# An antibody Fv against a DUF86 domain-containing protein

The starting design was an antibody Fv that lay across a loop and the neighbouring helices of a DUF86 domain-containing protein from Chloroflexota. All structures and changes in binding described here were computed, not measured.

Target sequence: MSNEFLDYVEDILDAMEKAEILLDGVTFDELVNDFRINFAVFRALEIVGEATKRLPMTLRDQYPDVPWKEMAGMRDRIIHGYDVVEYKIVWDTIKRRIPIVRPHIQQILEDYEGA

Starting design: VH: EVQLQQSGAELVKPGASVKLSCTASGFSFKNNGVHWVKQRPEQGLEWIGRIIHLLGSIKYDPKFQGKATITADTSSNTAYLQLSSLTSEDTAVYYCARRFDFDYWGQGTTLTVSS VL: DIVLTQSQKFMSTSVGDRVSVTCKASQNIEEELAWYQQKPGQSPKALIYSAKFRLSGVPDRFTGSGSGTDFTLTISNVQSEDLAEYFCQQDYSDPLTFGGGTKLEIK

The predicted pose of the binder on its target:
Amino acid sequence: MSNEFLDYVEDILDAMEKAEILLDGVTFDELVNDFRINFAVFRALEIVGEATKRLPMTLRDQYPDVPWKEMAGMRDRIIHGYDVVEYKIVWDTIKRRIPIVRPHIQQILEDYEGA
Amino acid sequence: EVQLQQSGAELVKPGASVKLSCTASGFSFKNNGVHWVKQRPEQGLEWIGRIIHLLGSIKYDPKFQGKATITADTSSNTAYLQLSSLTSEDTAVYYCARRFDFDYWGQGTTLTVSS
Amino acid sequence: DIVLTQSQKFMSTSVGDRVSVTCKASQNIEEELAWYQQKPGQSPKALIYSAKFRLSGVPDRFTGSGSGTDFTLTISNVQSEDLAEYFCQQDYSDPLTFGGGTKLEIK
């Protein structure tokens, strides 16, 4: 019996951790104006969204405190219209929401690997 | 348990240099930013800078350029703040803190610069 | 640099009271303001980020409000353990800066 979805859970966790470190000591103004930062952050958030879509619904149902729908729709949440980026949403997601959610993602790995 | 343990109080003469340390347990400085903050009673808190080993990135407040040097040794899980050409203005408590959200702080190191 | 001004350096209040600590930014920083508490002899502890969002474990009696240039930390039903210095901090523009602090005394 293989838990292949754990690779996607690891990808989510890794991308969340990278998003946090990419904004460490970074001001909002820097996020908006430094493409080396904002391109990397967008990619990290895209990975969160794409990896979430690969997770089985049976797994997601076991962890109802995780905002799976919002994570799966990450690109739509941060991009509006013709590629207009919502930097306030990107900033809030990484600085506020990811720190709250990431421990729950870590718990999934611990639950399935603790056997 | 996450903990930041700082080196002990220092009494040094003007013109000298000092190197303060901050040792982490329960997490790695390899993957977490370490910040340094100066506190003086009349001037409050001042952010000095931070190091992110994973990114090879060190950022300083311009006011501390040339005064402060931040390094880290991942093998000992220790971050350092070196202060040069000490004056009475450098007399302060110095804190290390983890991550963009400063979720954990060391206990502080008192530096006194006196002849 | 963005200057954060906490106009009252000292405040005195009583258990059960409501008190407000103010912070004024020298320019528009939208909502990018955090509040920290430092109890005597301790290191700082974050209370509020993005002007109004309490961190986990912070009592409901701590409320952040404001945007733009004027920000307020309100402590309702003050308790004796709220004896501390309170600092605002912005991460809107480089460099990161703190307010000068407001010391709250409890009678």
């Amino acid at each position: 019996m293989s838990n292949e979805f754990l690779d996607y859970v690891e990808d989510i966790l890794d991308a969340m951790e990278k998003a946090e470190i990419l904004l460490d000591g970074v001001t909002f103004d820097e996020l908006v104006n430094d493409f080396r930062i904002n391109f990397a952050v967008f990619r990290a958030l895209e990975i969160v969204g794409e990896a979430t879509k690969r997770l089985p619904m049976t797994l997601r149902d076991q962890y109802p405190d995780v905002p799976w729908k919002e994570m799966a729709g990450m690109r739509d949440r941060i991009i509006h219209g013709y590629d207009v980026v919502e930097y306030k949403i990107v900033w809030d997601t990484i600085k506020r929401r990811i720190p709250i959610v990431r421990p729950h993602i870590q718990q999934i790995l611990e639950d399935y690997e603790g056997a | 348990e996450v903990q930041l343990q700082q080196s002990g109080a220092e009494l040094v003469k003007p013109g000298a240099s000092v190197k303060l340390s901050c040792t982490a347990s329960g997490f790695s400085f390899k993957n977490n930013g370490v910040h340094w903050v100066k506190q003086r009673p009349e001037q409050g808190l001042e952010w000095i800078g931070r190091i992110i080993h994973l990114l090879g990135s060190i950022k300083y407040d311009p006011k501390f350029q040339g005064k402060a040097t931040i390094t880290a040794d991942t093998s000992s899980n220790t971050a350092y703040l070196q202060l040069s050409s000490l004056t009475s203005e450098d007399t302060a408590v110095y804190y290390c803190a983890r991550r963009f959200d400063f979720d954990y702080w060391g206990q502080g190191t008192t530096l006194t610069v006196s002849s | 640099d963005i200057v954060l001004t906490q106009s009252q350096k000292f405040m005195s209040t009583s258990v059960g009271d409501r008190v407000s600590v103010t912070c004024k930014a020298s320019q528009n920083i939208e909502e990018e303001l955090a509040w920290y508490q430092q109890k005597p002899g301790q290191s700082p502890k974050a209370l509020i980020y993005s002007a109004k969002f309490r961190l986990s474990g912070v009592p409901d009696r701590f409320t952040g409000s404001g945007s733009g240039t004027d920000f307020t930390l309100t402590i309702s039903n003050v308790q004796s353990e709220d004896l501390a210095e309170y600092f605002c901090q912005q991460d809107y523009s480089d460099p990161l800066t703190f307010g000068g602090g407001t010391k709250l005394e409890i009678k």

Residues are numbered sequentially along each chain. Heavy-chain Gly33, His35, Arg50 and Phe100 surrounded target Asp24 with hydrogen bonds. Light-chain Asp91 and Tyr92 paired backbone to backbone with the target around Phe28, while light-chain glutamates formed salt bridges with target Lys88.

## Around target Thr27 and Glu30

In silico, light-chain Asp94Asn raised affinity for the target. The aspartate had rested against target Thr27 and Glu30, bringing negative charges together. Asparagine only grazed these residues, so the gain probably came from relieving repulsion. This variant became the incumbent, the best design so far and the basis for further mutations.

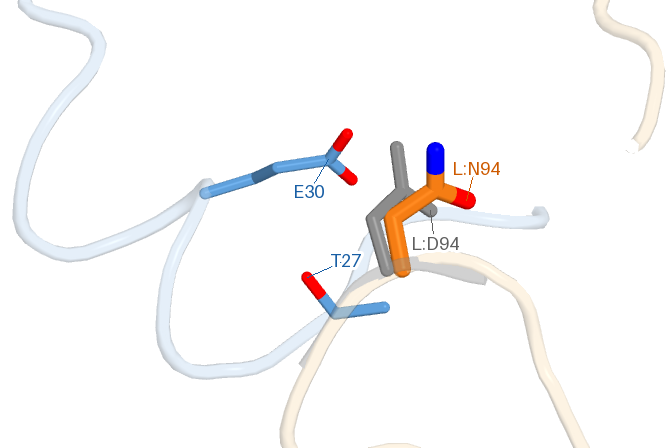
Light-chain Asp94Asn beside target Thr27 and Glu30, with the old side chain gray, the new one orange and target residues blue. Here and below, any dashes link polar atoms that lie close in one sampled model; the text goes by what most predictions agree on, which may be fewer bonds.

With heavy-chain Gly33Ala and Lys59Glu and light-chain Tyr92Leu in place, the binder was predicted to fall far short of the incumbent. It could not be placed reliably on the target. Heavy-chain Lys59 had formed a salt bridge with target Glu30, and light-chain Tyr92 had leaned on target Phe28. Charge reversal and loss of the ring were both plausible causes.

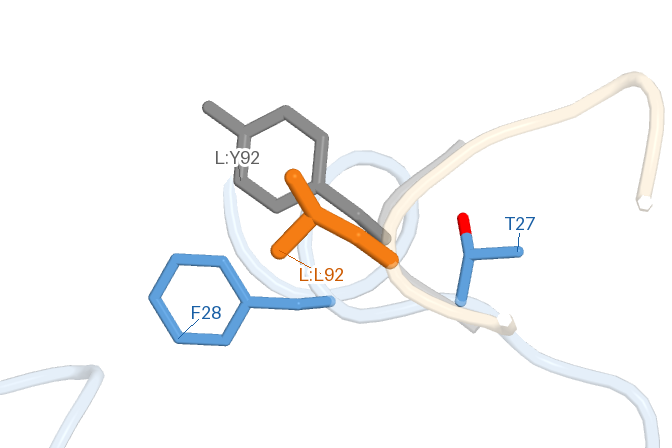
Light-chain Tyr92Leu beside target Thr27 and Phe28.

## The surfaces around target Asp24 and Lys88

The computed outcome of heavy-chain Ile52Val and Phe100Trp with light-chain Glu31Asp was a large loss of binding. Valine no longer reached target Ile21, and tryptophan lost the phenylalanine's contact with target Glu20. The aspartate kept the salt bridge to target Lys88 but lay near the like-charged target Asp92. No mutation could be blamed individually.

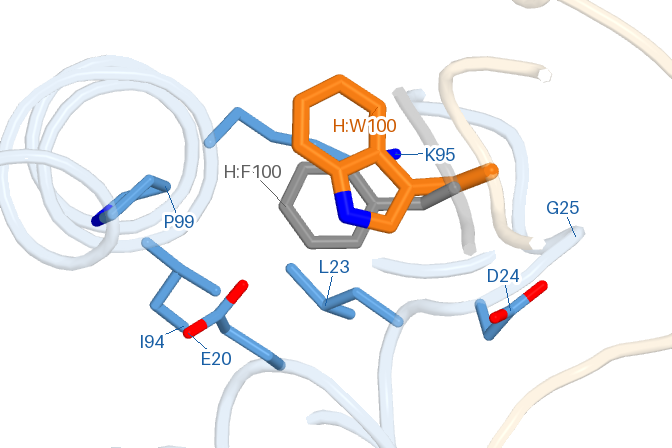
Heavy-chain Phe100Trp among target residues including Glu20, Asp24 and Lys95.

For heavy-chain Asn32His, the prediction was worse binding. Asparagine had only brushed target Asp24, whereas histidine hydrogen-bonded to it. However, heavy-chain His35, Arg50 and Ile52 all lost their hold on that aspartate, suggesting that the new bond displaced a better arrangement.

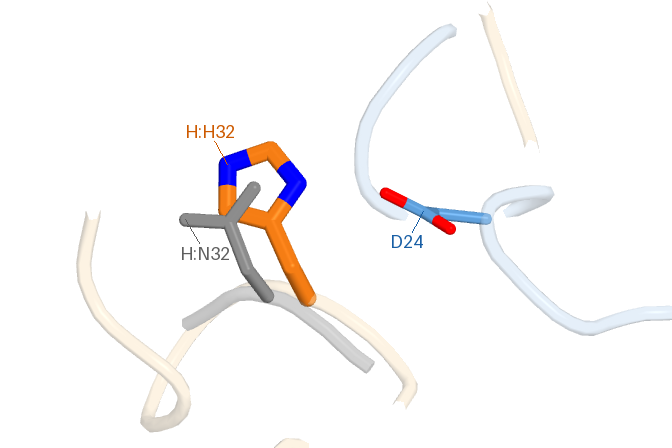
Heavy-chain Asn32His near target Asp24, with the old binder laid onto the new pose.

The variant combining heavy-chain Leu55Val with light-chain Glu30Ile and Ser50Trp was expected to bind far worse. The leucine had touched target Ile21, the glutamate had paired with target Lys88, and the serine had skimmed target Trp91. Lost contacts or crowding by the new tryptophan may have mattered, but no dependable structure emerged to distinguish them.

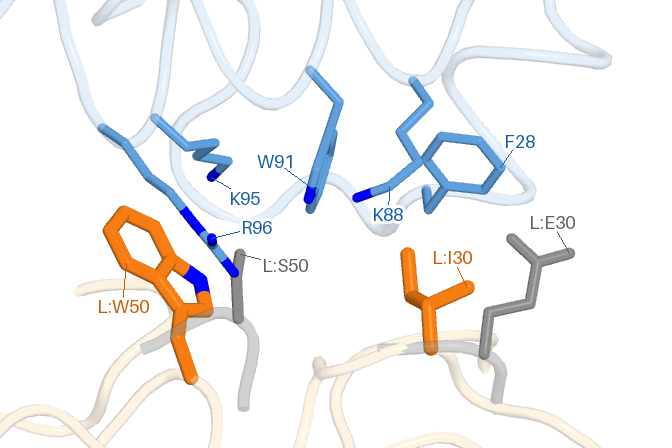
Light-chain Ser50Trp and Glu30Ile with target Phe28, Lys88, Trp91, Lys95 and Arg96.

In the calculations, heavy-chain Phe29Ile with light-chain Glu30Leu and Glu32Gln raised affinity. Both light-chain positions gave up salt bridges to target Lys88. Leucine instead met target Phe28, and glutamine stayed against target Phe28 and Trp91. Covering an aromatic surface may have been worth more than ion pairs, which compete with water. Heavy-chain position 29 made no lasting target contact before or after, though an indirect effect remained possible. All three mutations were carried forward.

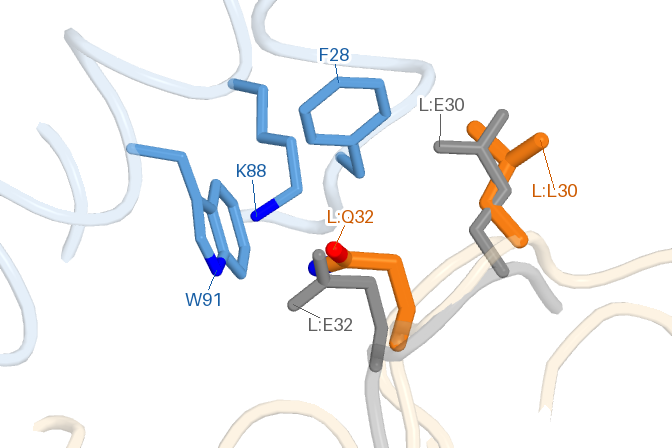
Light-chain Glu32Gln and Glu30Leu beside target Phe28, Lys88 and Trp91.

Carrying heavy-chain Gly33Leu and light-chain Glu31Thr, the binder was predicted to underperform the incumbent severely. Its position on the target became uncertain. The glycine backbone had bonded to target Asp24, where leucine may have been too bulky, and threonine could not reproduce the glutamate's salt bridge to target Lys88.

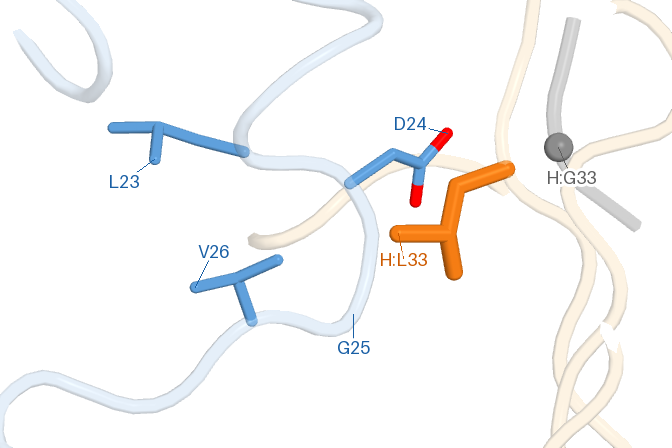
Heavy-chain Gly33Leu near target Leu23 through Val26, with the variant laid onto the earlier design's pose.

The modelled result of heavy-chain Phe100Tyr with light-chain Ser50Ala was a loss of binding. Tyrosine added a hydrogen bond to target Glu20 but lost contact with target Pro99. Alanine removed the serine's bond to target Asp92, and the salt bridge between light-chain Glu31 and target Lys88 also disappeared. These losses apparently outweighed the gain.

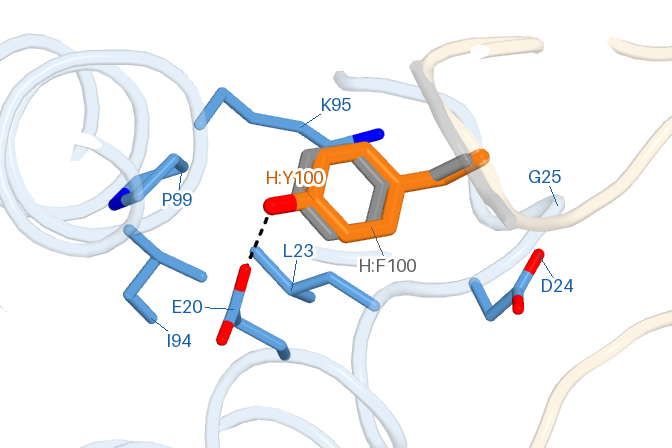
Heavy-chain Phe100Tyr among target residues including Glu20, Asp24, Lys95 and Pro99.

## Near target Ile21 and Trp91

For heavy-chain Leu54Val, the forecast was essentially unchanged binding. Valine settled against target Ile21, which leucine had scarcely reached. This closer hydrophobic contact brought no evident benefit, and leucine was retained.

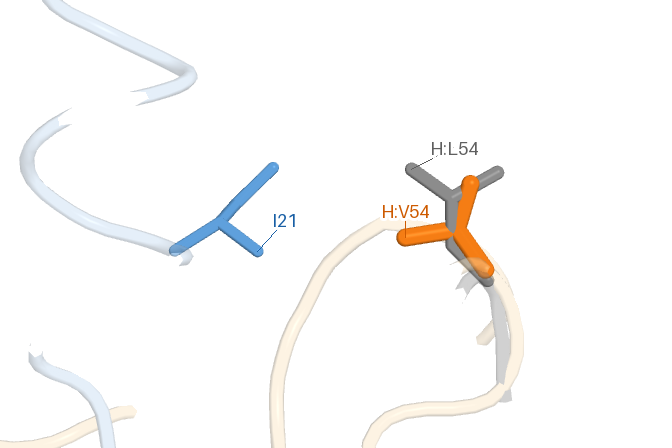
Heavy-chain Leu54Val beside target Ile21.

The variant with heavy-chain Gly33Ala and light-chain Asp91Gly was expected to bind worse. Light-chain position 91 lost its backbone bond to target Phe28 and its contact with target Trp91, perhaps because glycine loosened the loop. Alanine preserved the backbone bond to target Asp24, but heavy-chain His35, Arg50 and Ile52 again let go of that residue. Either disturbance could have been responsible.

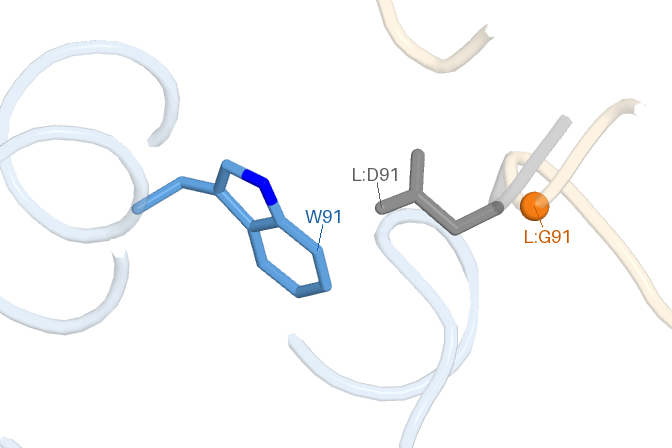
Light-chain Asp91Gly beside target Trp91.

## CDR-H3 and the target loop

In silico, heavy-chain Asp101Thr sharply lowered affinity. Neither residue held a steady contact with the target. Heavy-chain Phe100 lost touch with target Pro99 while other contacts formed, which did not explain so large a loss. The aspartate may have supported the shape of CDR-H3.

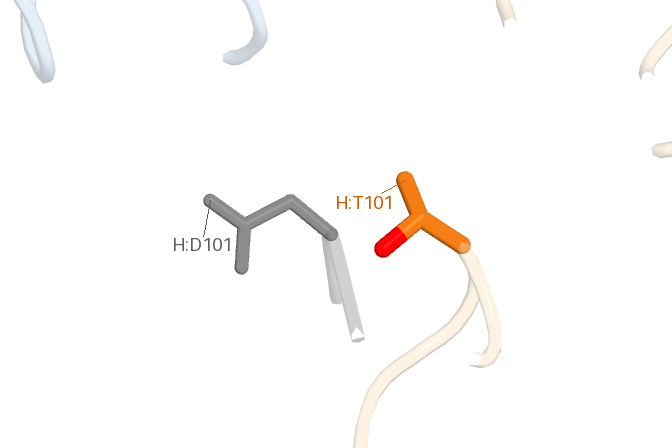
Heavy-chain Asp101Thr, with no target residue close enough to be drawn.

With heavy-chain Asn32His and Phe100Asp and light-chain Glu31Asp in place, the modelled binder roughly matched the incumbent, which was kept. Heavy-chain Asp100 formed a salt bridge with target Lys95 and a hydrogen bond to the backbone of target Gly25, but approached the negative charge of target Asp24. The histidine made no steady contact, and light-chain Asp31 still paired with target Lys88. Gains and costs may have cancelled.

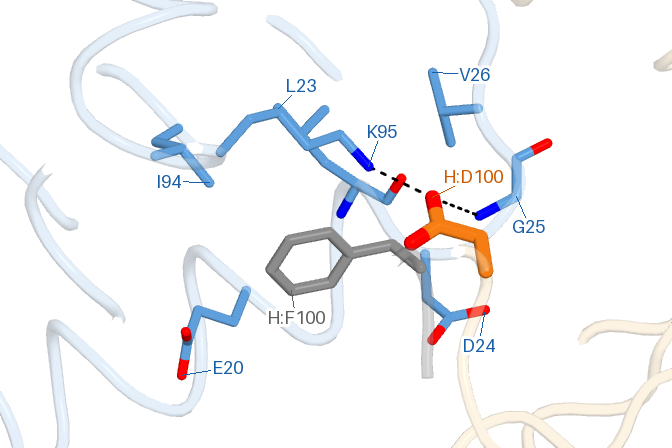
Heavy-chain Phe100Asp among target residues including Asp24, Gly25 and Lys95.

The predicted outcome of heavy-chain Lys59Asn with light-chain Asn94Gly was weaker binding. The long, positive lysine had reached both target Glu30 and the backbone of target Gly25, and its shorter, neutral replacement held neither. Light-chain position 94 made only glancing contacts throughout, so losing the lysine seemed the likelier cause, although it was not tested alone.

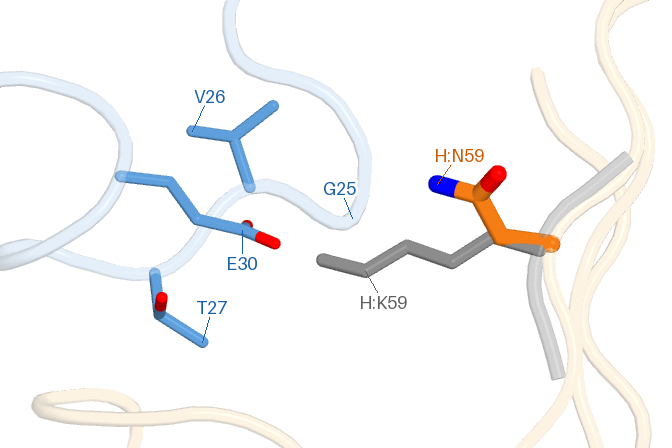
Heavy-chain Lys59Asn near target Gly25, Val26, Thr27 and Glu30.

For heavy-chain Ile52Val with Phe100Asp, the prediction was better binding, and both mutations entered the incumbent. Valine kept the isoleucine's contact with target Asp24, while aspartate again engaged target Lys95 and Gly25. Heavy-chain Leu55 gained contact with target Leu22, although heavy-chain Gly33 lost its bond to target Asp24. The new polar contacts plausibly outweighed the nearby like charge. Each mutation had already appeared in a variant that brought no gain, so the accompanying changes evidently mattered.

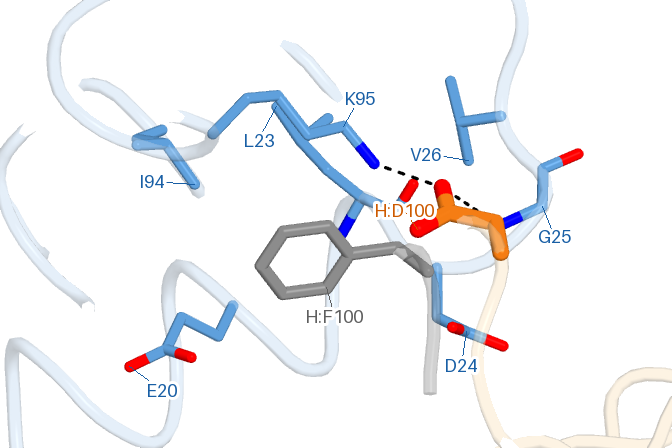
Heavy-chain Phe100Asp with surrounding target residues, including Glu20, Asp24, Gly25 and Lys95.

## CDR-H2 and the light-chain loops

The variant combining heavy-chain Arg50Gly and Val52Arg with light-chain Tyr92Phe was expected to bind far worse. Glycine removed the bond to the backbone of target Asp24, and the new arginine's bonds to the backbone of target Ile21 and Leu22 apparently did not compensate. Phenylalanine preserved the tyrosine's contacts, although neighbouring light-chain Ser93 lost its bond to target Asp29.

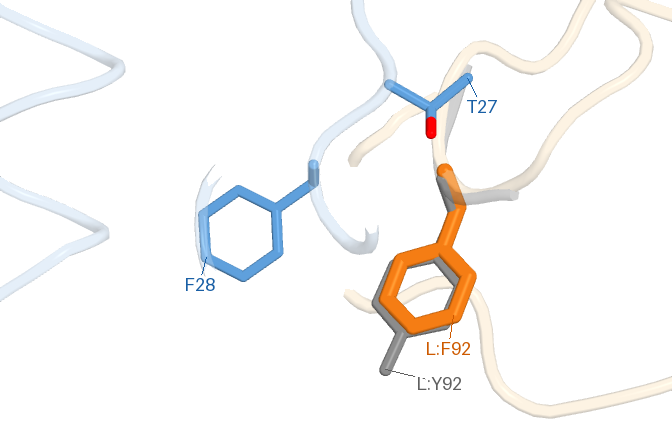
Light-chain Tyr92Phe beside target Thr27 and Phe28.

In the calculations, light-chain Glu31Asp alone left affinity about the same. Both acids formed a salt bridge with target Lys88, suggesting that side-chain length mattered little here. Glutamate was retained.

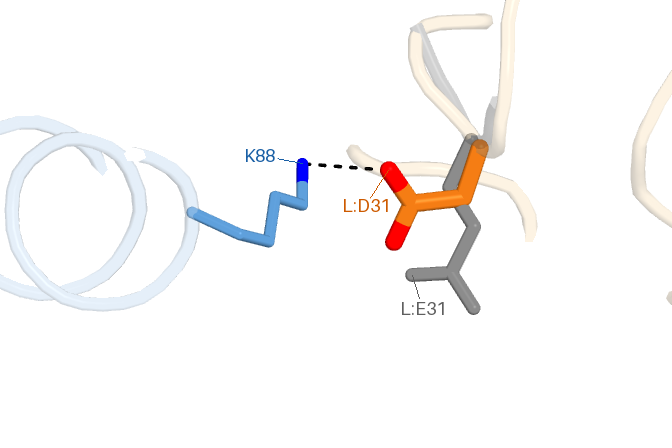
Light-chain Glu31Asp beside target Lys88.

## The whole interface

The best design carried heavy-chain Phe29Ile, Ile52Val and Phe100Asp with light-chain Glu30Leu, Glu32Gln and Asp94Asn. It was predicted to bind far better than the starting design, and its interface was modelled with confidence.

Final design: VH: EVQLQQSGAELVKPGASVKLSCTASGFSIKNNGVHWVKQRPEQGLEWIGRIVHLLGSIKYDPKFQGKATITADTSSNTAYLQLSSLTSEDTAVYYCARRDDFDYWGQGTTLTVSS VL: DIVLTQSQKFMSTSVGDRVSVTCKASQNILEQLAWYQQKPGQSPKALIYSAKFRLSGVPDRFTGSGSGTDFTLTISNVQSEDLAEYFCQQDYSNPLTFGGGTKLEIK

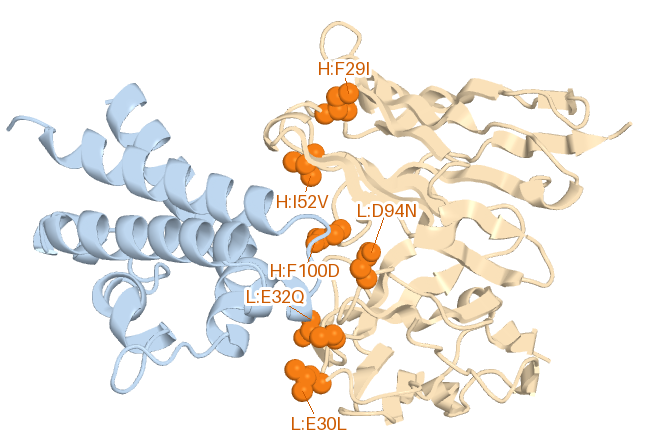
The whole final complex, with the target pale blue, the binder pale orange and side chains that differ from the start as orange spheres.

In the heavy chain, the predictions favored polar partners for the target loop and its surroundings: His35 and Arg50 bonded to target Asp24, a positive Lys59 by target Glu30 and, alongside Val52, a small acid at position 100 facing target Lys95. Hydrophobic heavy-chain Leu55 covered target Ile21 and Leu22.

In the light chain, they favored uncharged Leu30 and Gln32 over the patch formed by target Phe28 and Trp91, an acid at position 31 for target Lys88, intact backbone pairing at positions 91 and 92, and a neutral amide at position 94.

The predictions argued against placing acids near target Glu30, disturbing the bonds from heavy-chain His35 and Arg50, or replacing heavy-chain Asp101 with threonine. Bulky residues at heavy-chain position 33 or light-chain position 50, and larger aromatics at heavy-chain position 100, also looked unfavorable, though these were tested only together with other mutations.